# Side-chain swaps in a nanobody against an archaeal eL8/eL30-type protein

The target is an archaeal protein containing a ribosomal protein eL8/eL30/eS12/Gadd45 domain, and the sequence may cover just that domain.

Target: MMTTIKDDLKKKKPLVGTDEVIKAILKHKAIKVYVSSNCPQKGKILSLAKTHNIESEELKENNKEVGVLCKRWYPISAVSFE

Starting nanobody: QVQLVESGGGLVQAGGSLRLSCAASRSNVRFFRMGWYRQAPGKQRELVADIRIGGTTDYADSVKGRFTIARDNAKNTAYLQMNSLKPEDTAVYYCNAEGAWDDDEELWGQGTQVTVSS

Backbone model:
């Protein structure tokens, strides 16, 4: 069964921002990672998540839209959940 | 109370065009995603196209290059331009709109018949 970012946002507080998501991956504090379609570091983040056996997904939404989903007034290119 | 008002369906010959419209009944309500699903007799409802509030679009493979979706956020209206119609496009087309948060503002239109004759 596929989990969407909206499903995770209903149930969990997001950790937002590319630097914060990278830190969460390295500390094994993330269970799922999402990147926006235009995330500048999406290759790095997706590869890093794979190396650490953390589920990851590239969203169709751009970072402006991801920001809206996360209730922020600024673009968000990466989101993780614990 | 917000409702979706649909227009633009009908009967058309193969190769023809139709333009569907879907407007929210109140202009001060914004939806994260607006789009169309379709359902032909004996088939499951399938996504045709949708468009997100920032302009990101998604299309079913069967309609890529023939259908174009757009939205006017000021009017809370989405448009589906359907060109090069085929008999296989015959279905009831349902407008759908979804809010960004908590899924509490998902709406469906009543559906409009599109019939493409050979």
């Amino acid at each position: 069964m596929m989990t969407t970012i909206k499903d995770d946002l209903k149930k969990k507080k997001p950790l937002v921002g590319t630097d914060e998501v990278i830190k969460a991956i390295l500390k094994h504090k993330a269970i799922k990672v999402y990147v926006s379609s235009n995330c500048p570091q999406k290759g790095k983040i997706l590869s890093l998540a794979k190396t650490h056996n953390i589920e990851s997904e590239e969203l169709k939404e751009n970072n402006k839209e991801v920001g809206v989903l996360c209730k922020r007034w600024y673009p968000i290119s990466a989101v993780s959940f614990e | 109370q917000v409702q979706l008002v649909e227009s633009g369906g009908g009967l058309v010959q193969a190769g023809g065009s139709l333009r569907l419209s879907c407007a929210a009944s109140r202009s001060n309500v914004r939806f994260f995603r607006m789009g169309w699903y379709r359902q032909a007799p004996g088939k499951q409802r399938e996504l045709v196209a949708d468009i997100r509030i920032g302009g990101t679009t998604d299309y079913a493979d069967s309609v890529k290059g023939r259908f174009t979706i757009a939205r006017d956020n000021a009017k809370n209206t989405a448009y589906l331009q359907m060109n090069s119609l085929k008999p296989e496009d015959t279905a009831v087309y349902y407008c759908n709109a979804e809010g960004a948060w908590d899924d509490d503002e998902e709406l469906w239109g009543q559906g409009t018949q599109v019939t493409v004759s050979s």

Numbering is sequential along each chain, with no antibody scheme. The target site combines helical residues (Lys6, Lys10, Lys64, Glu65, Val68, Leu69) with loop residues (Lys60, Glu61, Asn62, Lys71). All structures and binding effects here are computed estimates, untested by experiment.

Every swap is in the binder, and each round is compared with the parent sequence, meaning the best design so far.

## The CDR1 edge and the CDR2 contacts

Round 1 is F31L, at a CDR1 phenylalanine with no steady target contact. The modeled complex suggests that it loosens binding. Leu31 makes no steady contact either, but binder Phe32 loses target Val68, among other shifts. The effect is probably indirect, perhaps through loop shape.

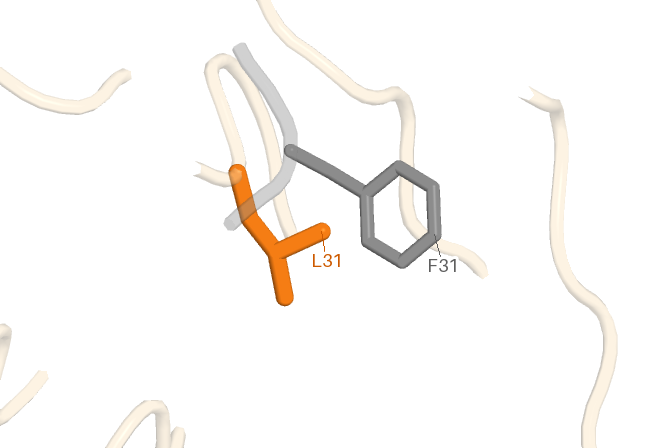
F31L, with no target residue near enough to draw; close-ups show old side chains in gray, new ones in orange and target residues in blue. The close-ups each come from a single predicted structure, whose polar contacts are dashed; the text goes by what most predictions agree on, which may be fewer bonds.

Round 2 is T56D. Binder Thr56 hydrogen-bonds to target Asn62 and Glu65, also reaching Glu65 through its backbone. The swap is predicted to be very unfavorable for binding. No reliable docked arrangement emerges, plausibly because a carboxylate repels the glutamate that the hydroxyl used to bond with.

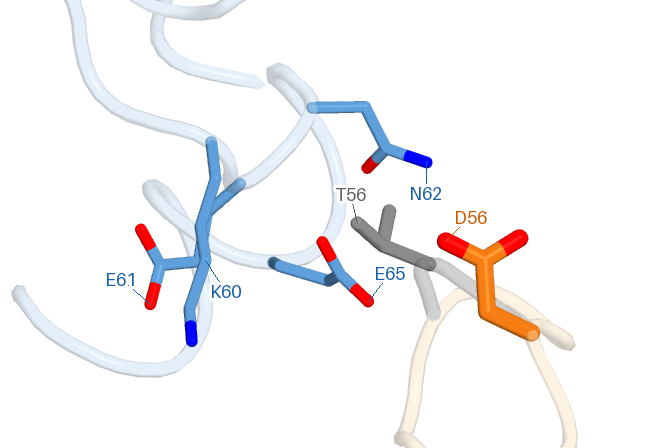
T56D with target Lys60, Glu61, Asn62 and Glu65.

Round 3 is R52Q. Binder Arg52 lies against target Glu61 and Glu65, forming a salt bridge with Glu61. Introducing glutamine lowers the predicted affinity. Gln52 touches and hydrogen-bonds to Glu65 but leaves Glu61, so reduced coverage of that residue may be the cost.

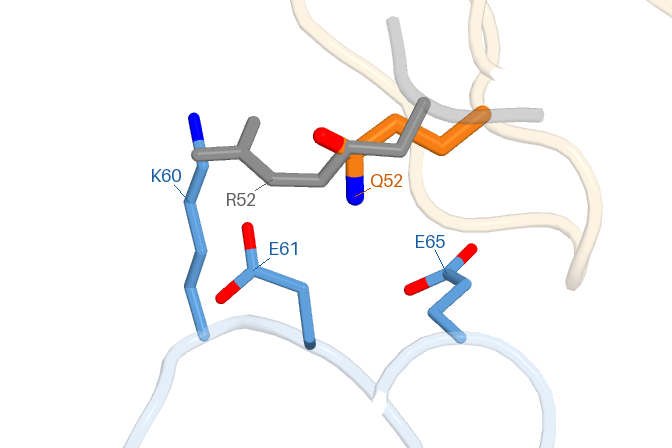
R52Q with target Lys60, Glu61 and Glu65.

## Around target Val68 and Leu69

Round 4 is A100F, at a CDR3 alanine that only grazes target Lys6, Val68 and Leu69. The model suggests much looser binding and cannot place the nanobody with confidence. Nearby hydrophobic residues do not guarantee free space, and the ring may simply not fit.

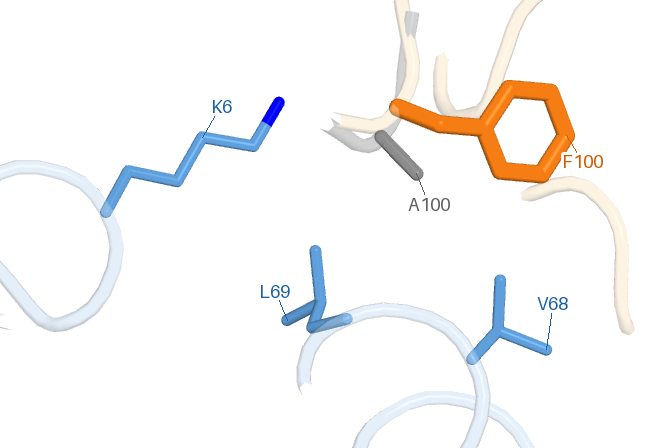
A100F with target Lys6, Val68 and Leu69.

Round 5 is F32Y. Binder Phe32 rests across target Glu61, Glu65, Val68 and Leu69. Tyrosine is computed to be unfavorable for binding. It keeps Glu65, Val68 and Leu69 but loses Glu61, suggesting that the added hydroxyl nudges the ring out of position.

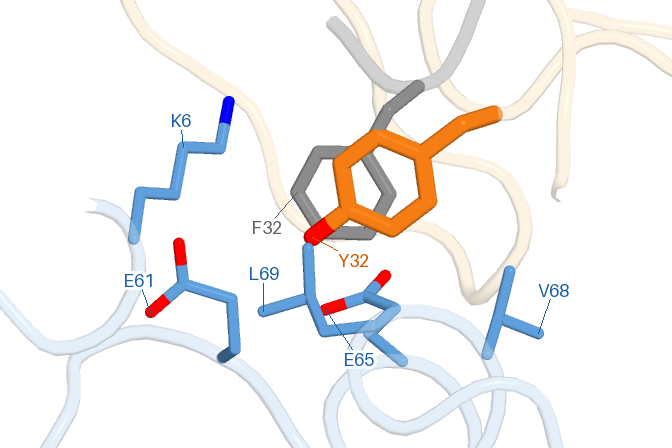
F32Y with target Lys6, Glu61, Glu65, Val68 and Leu69.

## Facing target Lys60 and Glu61

Round 6 is R52S, replacing the arginine that spans target Glu61 and Glu65. Introducing serine sharply lowers the predicted affinity. The complex has no dependable model, and serine is probably too short to cover those side chains.

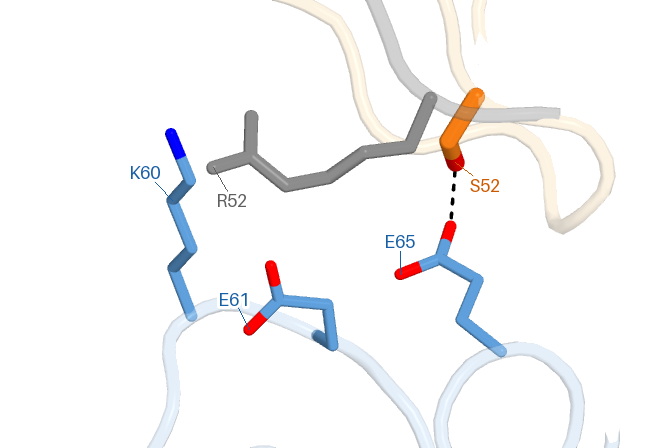
R52S with target Lys60, Glu61 and Glu65.

Round 7 is R52P, at the same arginine bridging to target Glu61. Modeling suggests that binding loosens greatly, with no clear binding mode. Proline has little reach and lacks a backbone NH, so it may also distort the start of CDR2.

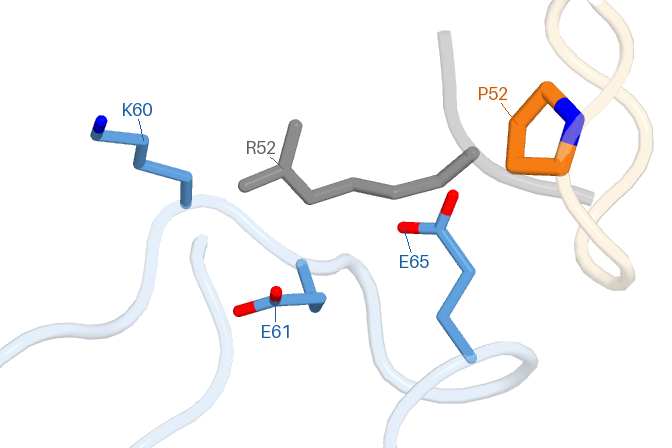
R52P with target Lys60, Glu61 and Glu65.

Round 8 is D58N. Binder Asp58 leans on target Lys60 and forms a salt bridge with it. The swap is predicted to be strongly unfavorable. Asn58 has no lasting target contact, and binder Phe32 and Thr56 lose Glu61 and Asn62, respectively. Since the shape hardly changes, the missing charge is the likely cause.

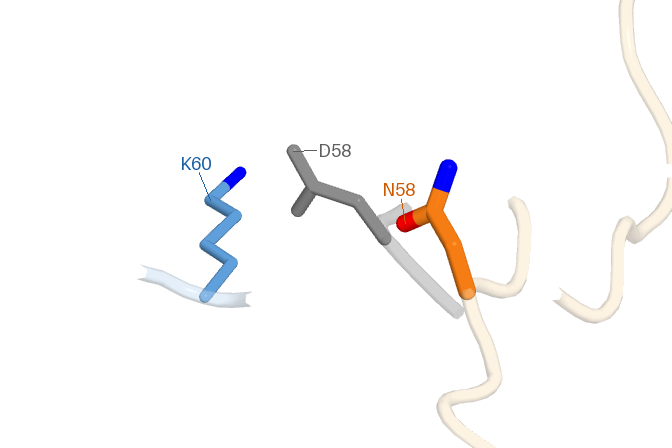
D58N with target Lys60.

## Across the CDRs and into the CDR2 turn

Round 9 is F32D+R52K+E98Q+W101I. Binder Phe32 covers the patch around target Leu69, Arg52 pairs with Glu61, and Glu98 pairs with Lys6. Binder Trp101 touches target Leu69 and Lys71 and hydrogen-bonds to the Val68 backbone. Introducing the set greatly lowers the expected affinity, leaving no trustworthy pose. Losing the aromatic rings could explain this, but no swap can be singled out.

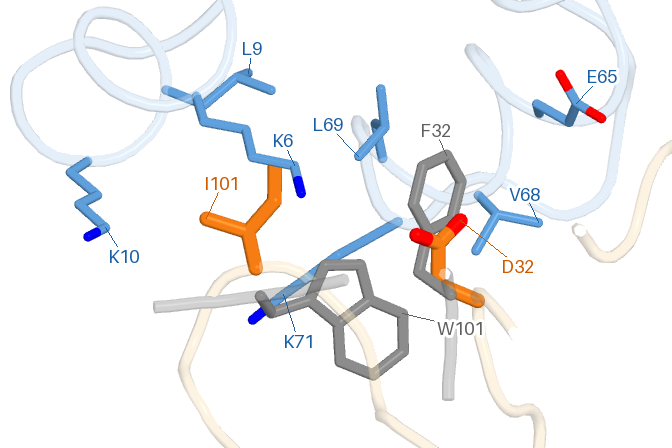
F32D and W101I with target Lys6, Leu9, Lys10, Glu65, Val68, Leu69 and Lys71.

Round 10 is G54R. Binder Gly54 hydrogen-bonds through its backbone to target Glu65. The modeled complex suggests looser binding. Arg54 keeps that bond and adds packing against target Lys64 and Glu65, so the contacts do not explain the drop. The turn may prefer backbone angles that come easily only to glycine.

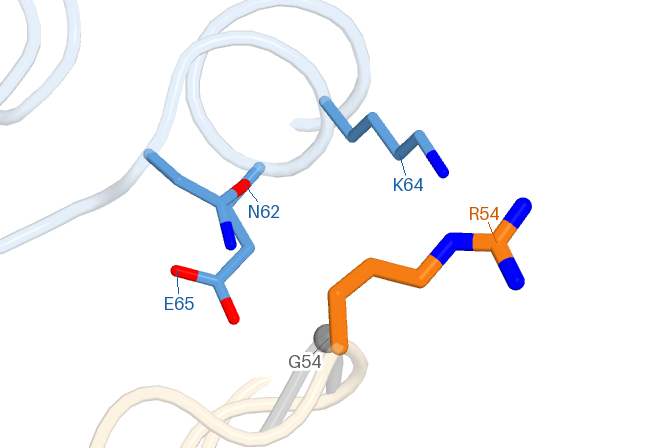
G54R with target Asn62, Lys64 and Glu65.

Round 11 is G54L, at the same glycine bonded to target Glu65. Leucine is predicted to be highly unfavorable for binding. Its placement on the target is uncertain, consistent with a side chain straining or crowding the turn.

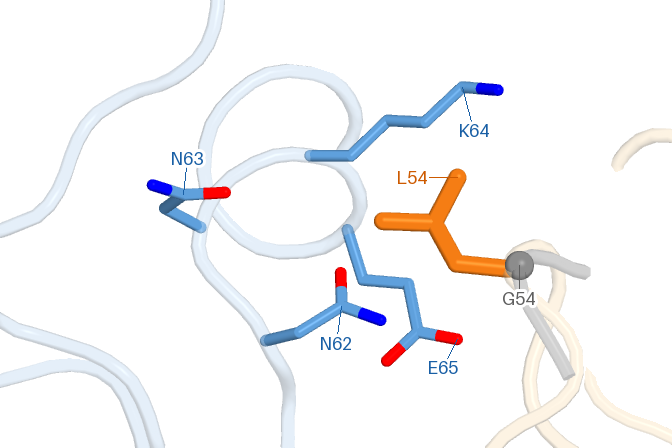
G54L laid onto the parent's pose, with target Asn62, Asn63, Lys64 and Glu65.

Round 12 is F32N+R52K+G54S+D102Y. Binder Phe32, Arg52 and Gly54 all contact target Glu65, while Asp102 just brushes Lys10. Introducing these swaps lowers the computed affinity steeply, and no convincing complex forms. Removing the ring or the glycine could be responsible, but their effects cannot be separated from the rest.

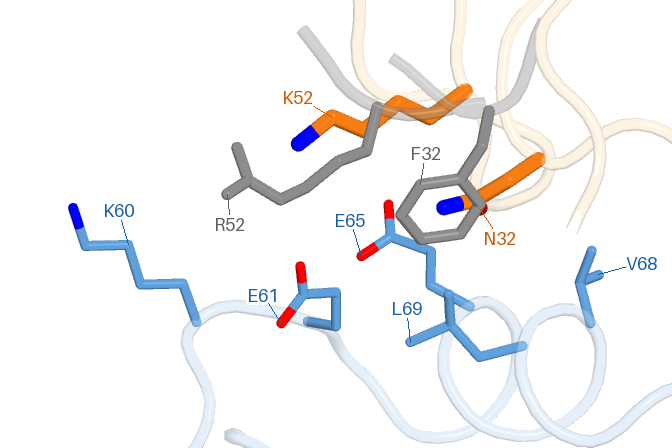
F32N and R52K with target Lys60, Glu61, Glu65, Val68 and Leu69.

## The target glutamates and the rim near Lys10

Round 13 is R52L, again replacing the arginine that covers target Glu61 and Glu65 and pairs with Glu61. The modeled complex suggests that it tightens binding, and it becomes the parent sequence. Leu52 packs against both glutamates without a salt bridge. Their side chains have nonpolar stems, which leucine plausibly covers better than glutamine, serine or proline can.

The surroundings shift too. Binder Gly54 gains a backbone bond to target Asn62, and Asp102 pairs with Lys10. Meanwhile binder Thr56 loses Asn62, Asp58 stops packing against Lys60, and Glu98 loses its bridge to Lys6.

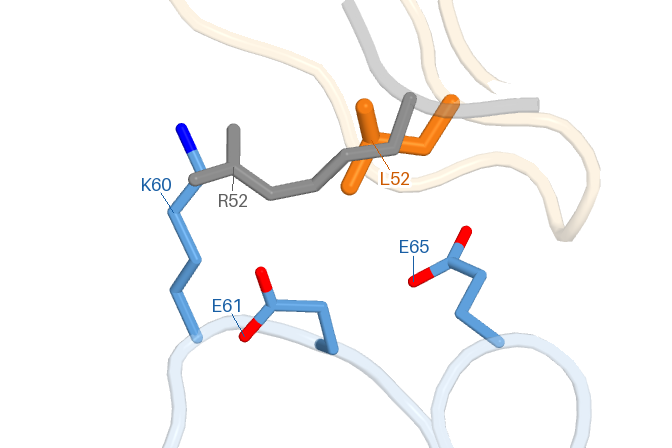
R52L with target Lys60, Glu61 and Glu65.

Round 14 is R30I+F31L+G99K+D102Y. In this parent, binder Arg30, Phe31 and Gly99 have no steady target contact, while Asp102 touches target Lys10 and forms a salt bridge with it. The combination is predicted to be favorable for binding and is carried forward as the new parent sequence.

None of the new side chains holds a steady target contact. However, binder Ile53 now meets target Val68 and Glu98 regains Lys6, while Ala100 loses a backbone bond to Lys6. The loops may be settling differently, but no single swap earns the credit. F31L alone was predicted to hurt on the starting sequence, so it may depend on context or just be carried by the others.

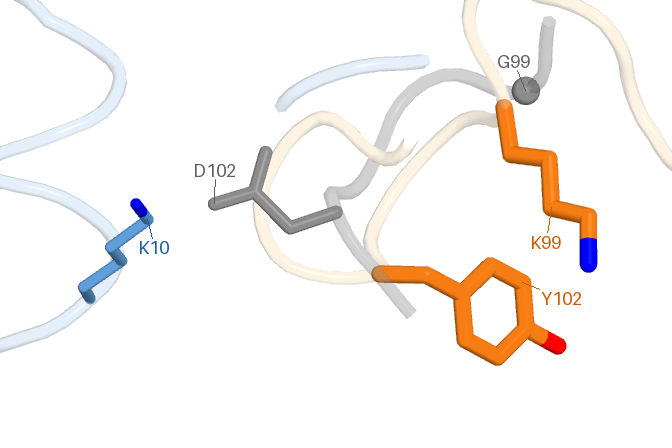
D102Y and G99K with target Lys10.

## The CDR2 backbone at target Asn62 and Glu65

Round 15 is G54N. Binder Gly54 now makes backbone hydrogen bonds to target Asn62 and Glu65. Introducing asparagine drastically lowers the predicted affinity, and the docking becomes unreliable. Asparagine often tolerates glycine-like backbone angles, so crowding may matter here as well as conformation.

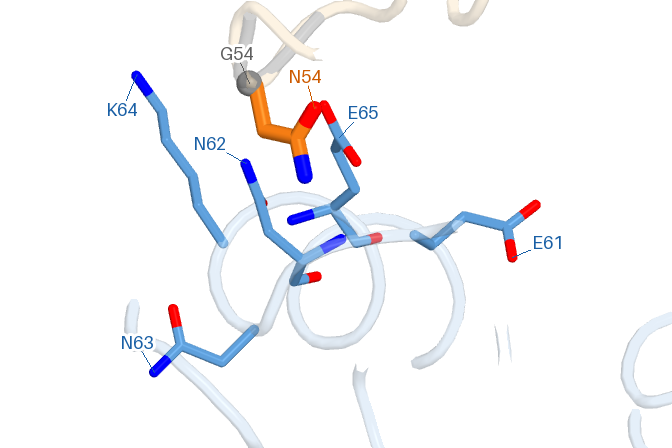
G54N laid onto the parent's pose, with target Glu61, Asn62, Asn63, Lys64 and Glu65.

Round 16 is G54K, at that same glycine bonded to target Asn62 and Glu65. The model suggests far looser binding and finds no credible pose. As with arginine, a positive charge near Glu65 apparently cannot make up for losing glycine, although the contacts do not show why arginine fared less badly on its earlier parent.

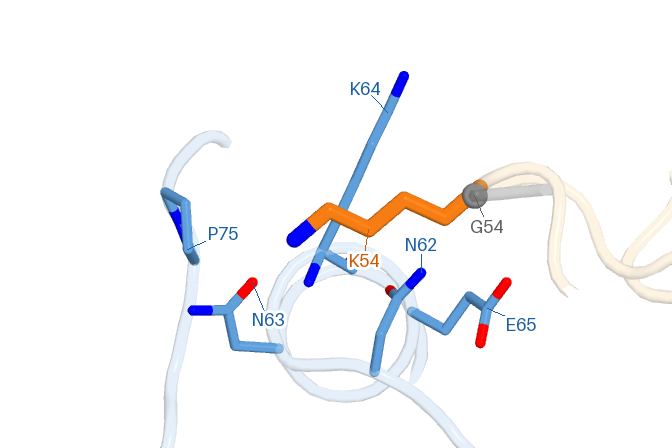
G54K laid onto the parent's pose, with target Asn62, Asn63, Lys64, Glu65 and Pro75.

## What this target wants from a binder

The best design overall comes from round 14 and carries R30I+F31L+R52L+G99K+D102Y. It is predicted to bind far better than the start, with a confidently modeled interface.

Final nanobody: QVQLVESGGGLVQAGGSLRLSCAASRSNVILFRMGWYRQAPGKQRELVADILIGGTTDYADSVKGRFTIARDNAKNTAYLQMNSLKPEDTAVYYCNAEKAWYDDEELWGQGTQVTVSS

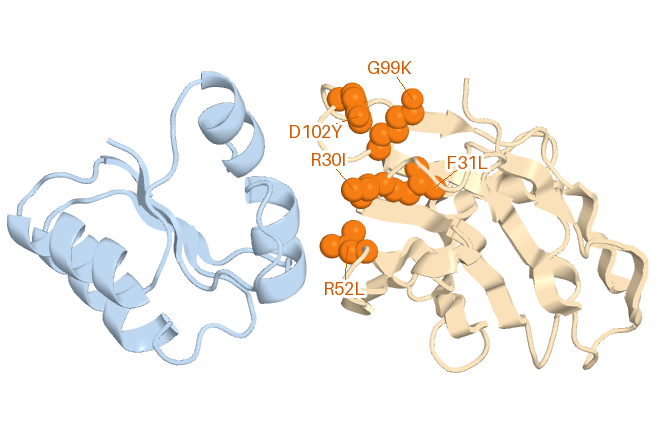
The whole final complex, with the target pale blue, the binder pale orange and side chains that differ from the start as orange spheres.

The predictions favor an interface centered on target Glu65, which takes hydrogen bonds from the binder backbone at Gly54, Gly55 and Thr56, and from the Thr56 hydroxyl. They favor keeping glycine at 54, since every replacement tried fares worse.

Around that center, the models favor nonpolar packing. Binder Leu52 covers target Glu61 and Glu65, Phe32 spans both and Leu69, and Ile53 meets Val68. Binder Trp101 lies against target Val68 and Lys71 and bonds to the Val68 backbone, while Glu98 supplies an acid for Lys6, though neither is tested alone. Asp58 also looks worth keeping, although its test comes from the starting sequence and it has no steady contact in the final model.

The predictions argue against an acid at binder position 56, a bulky ring at 100, tyrosine at 32, and glutamine, serine or proline at 52. Charged as this site is, close fit appears to matter more than pairing every charge.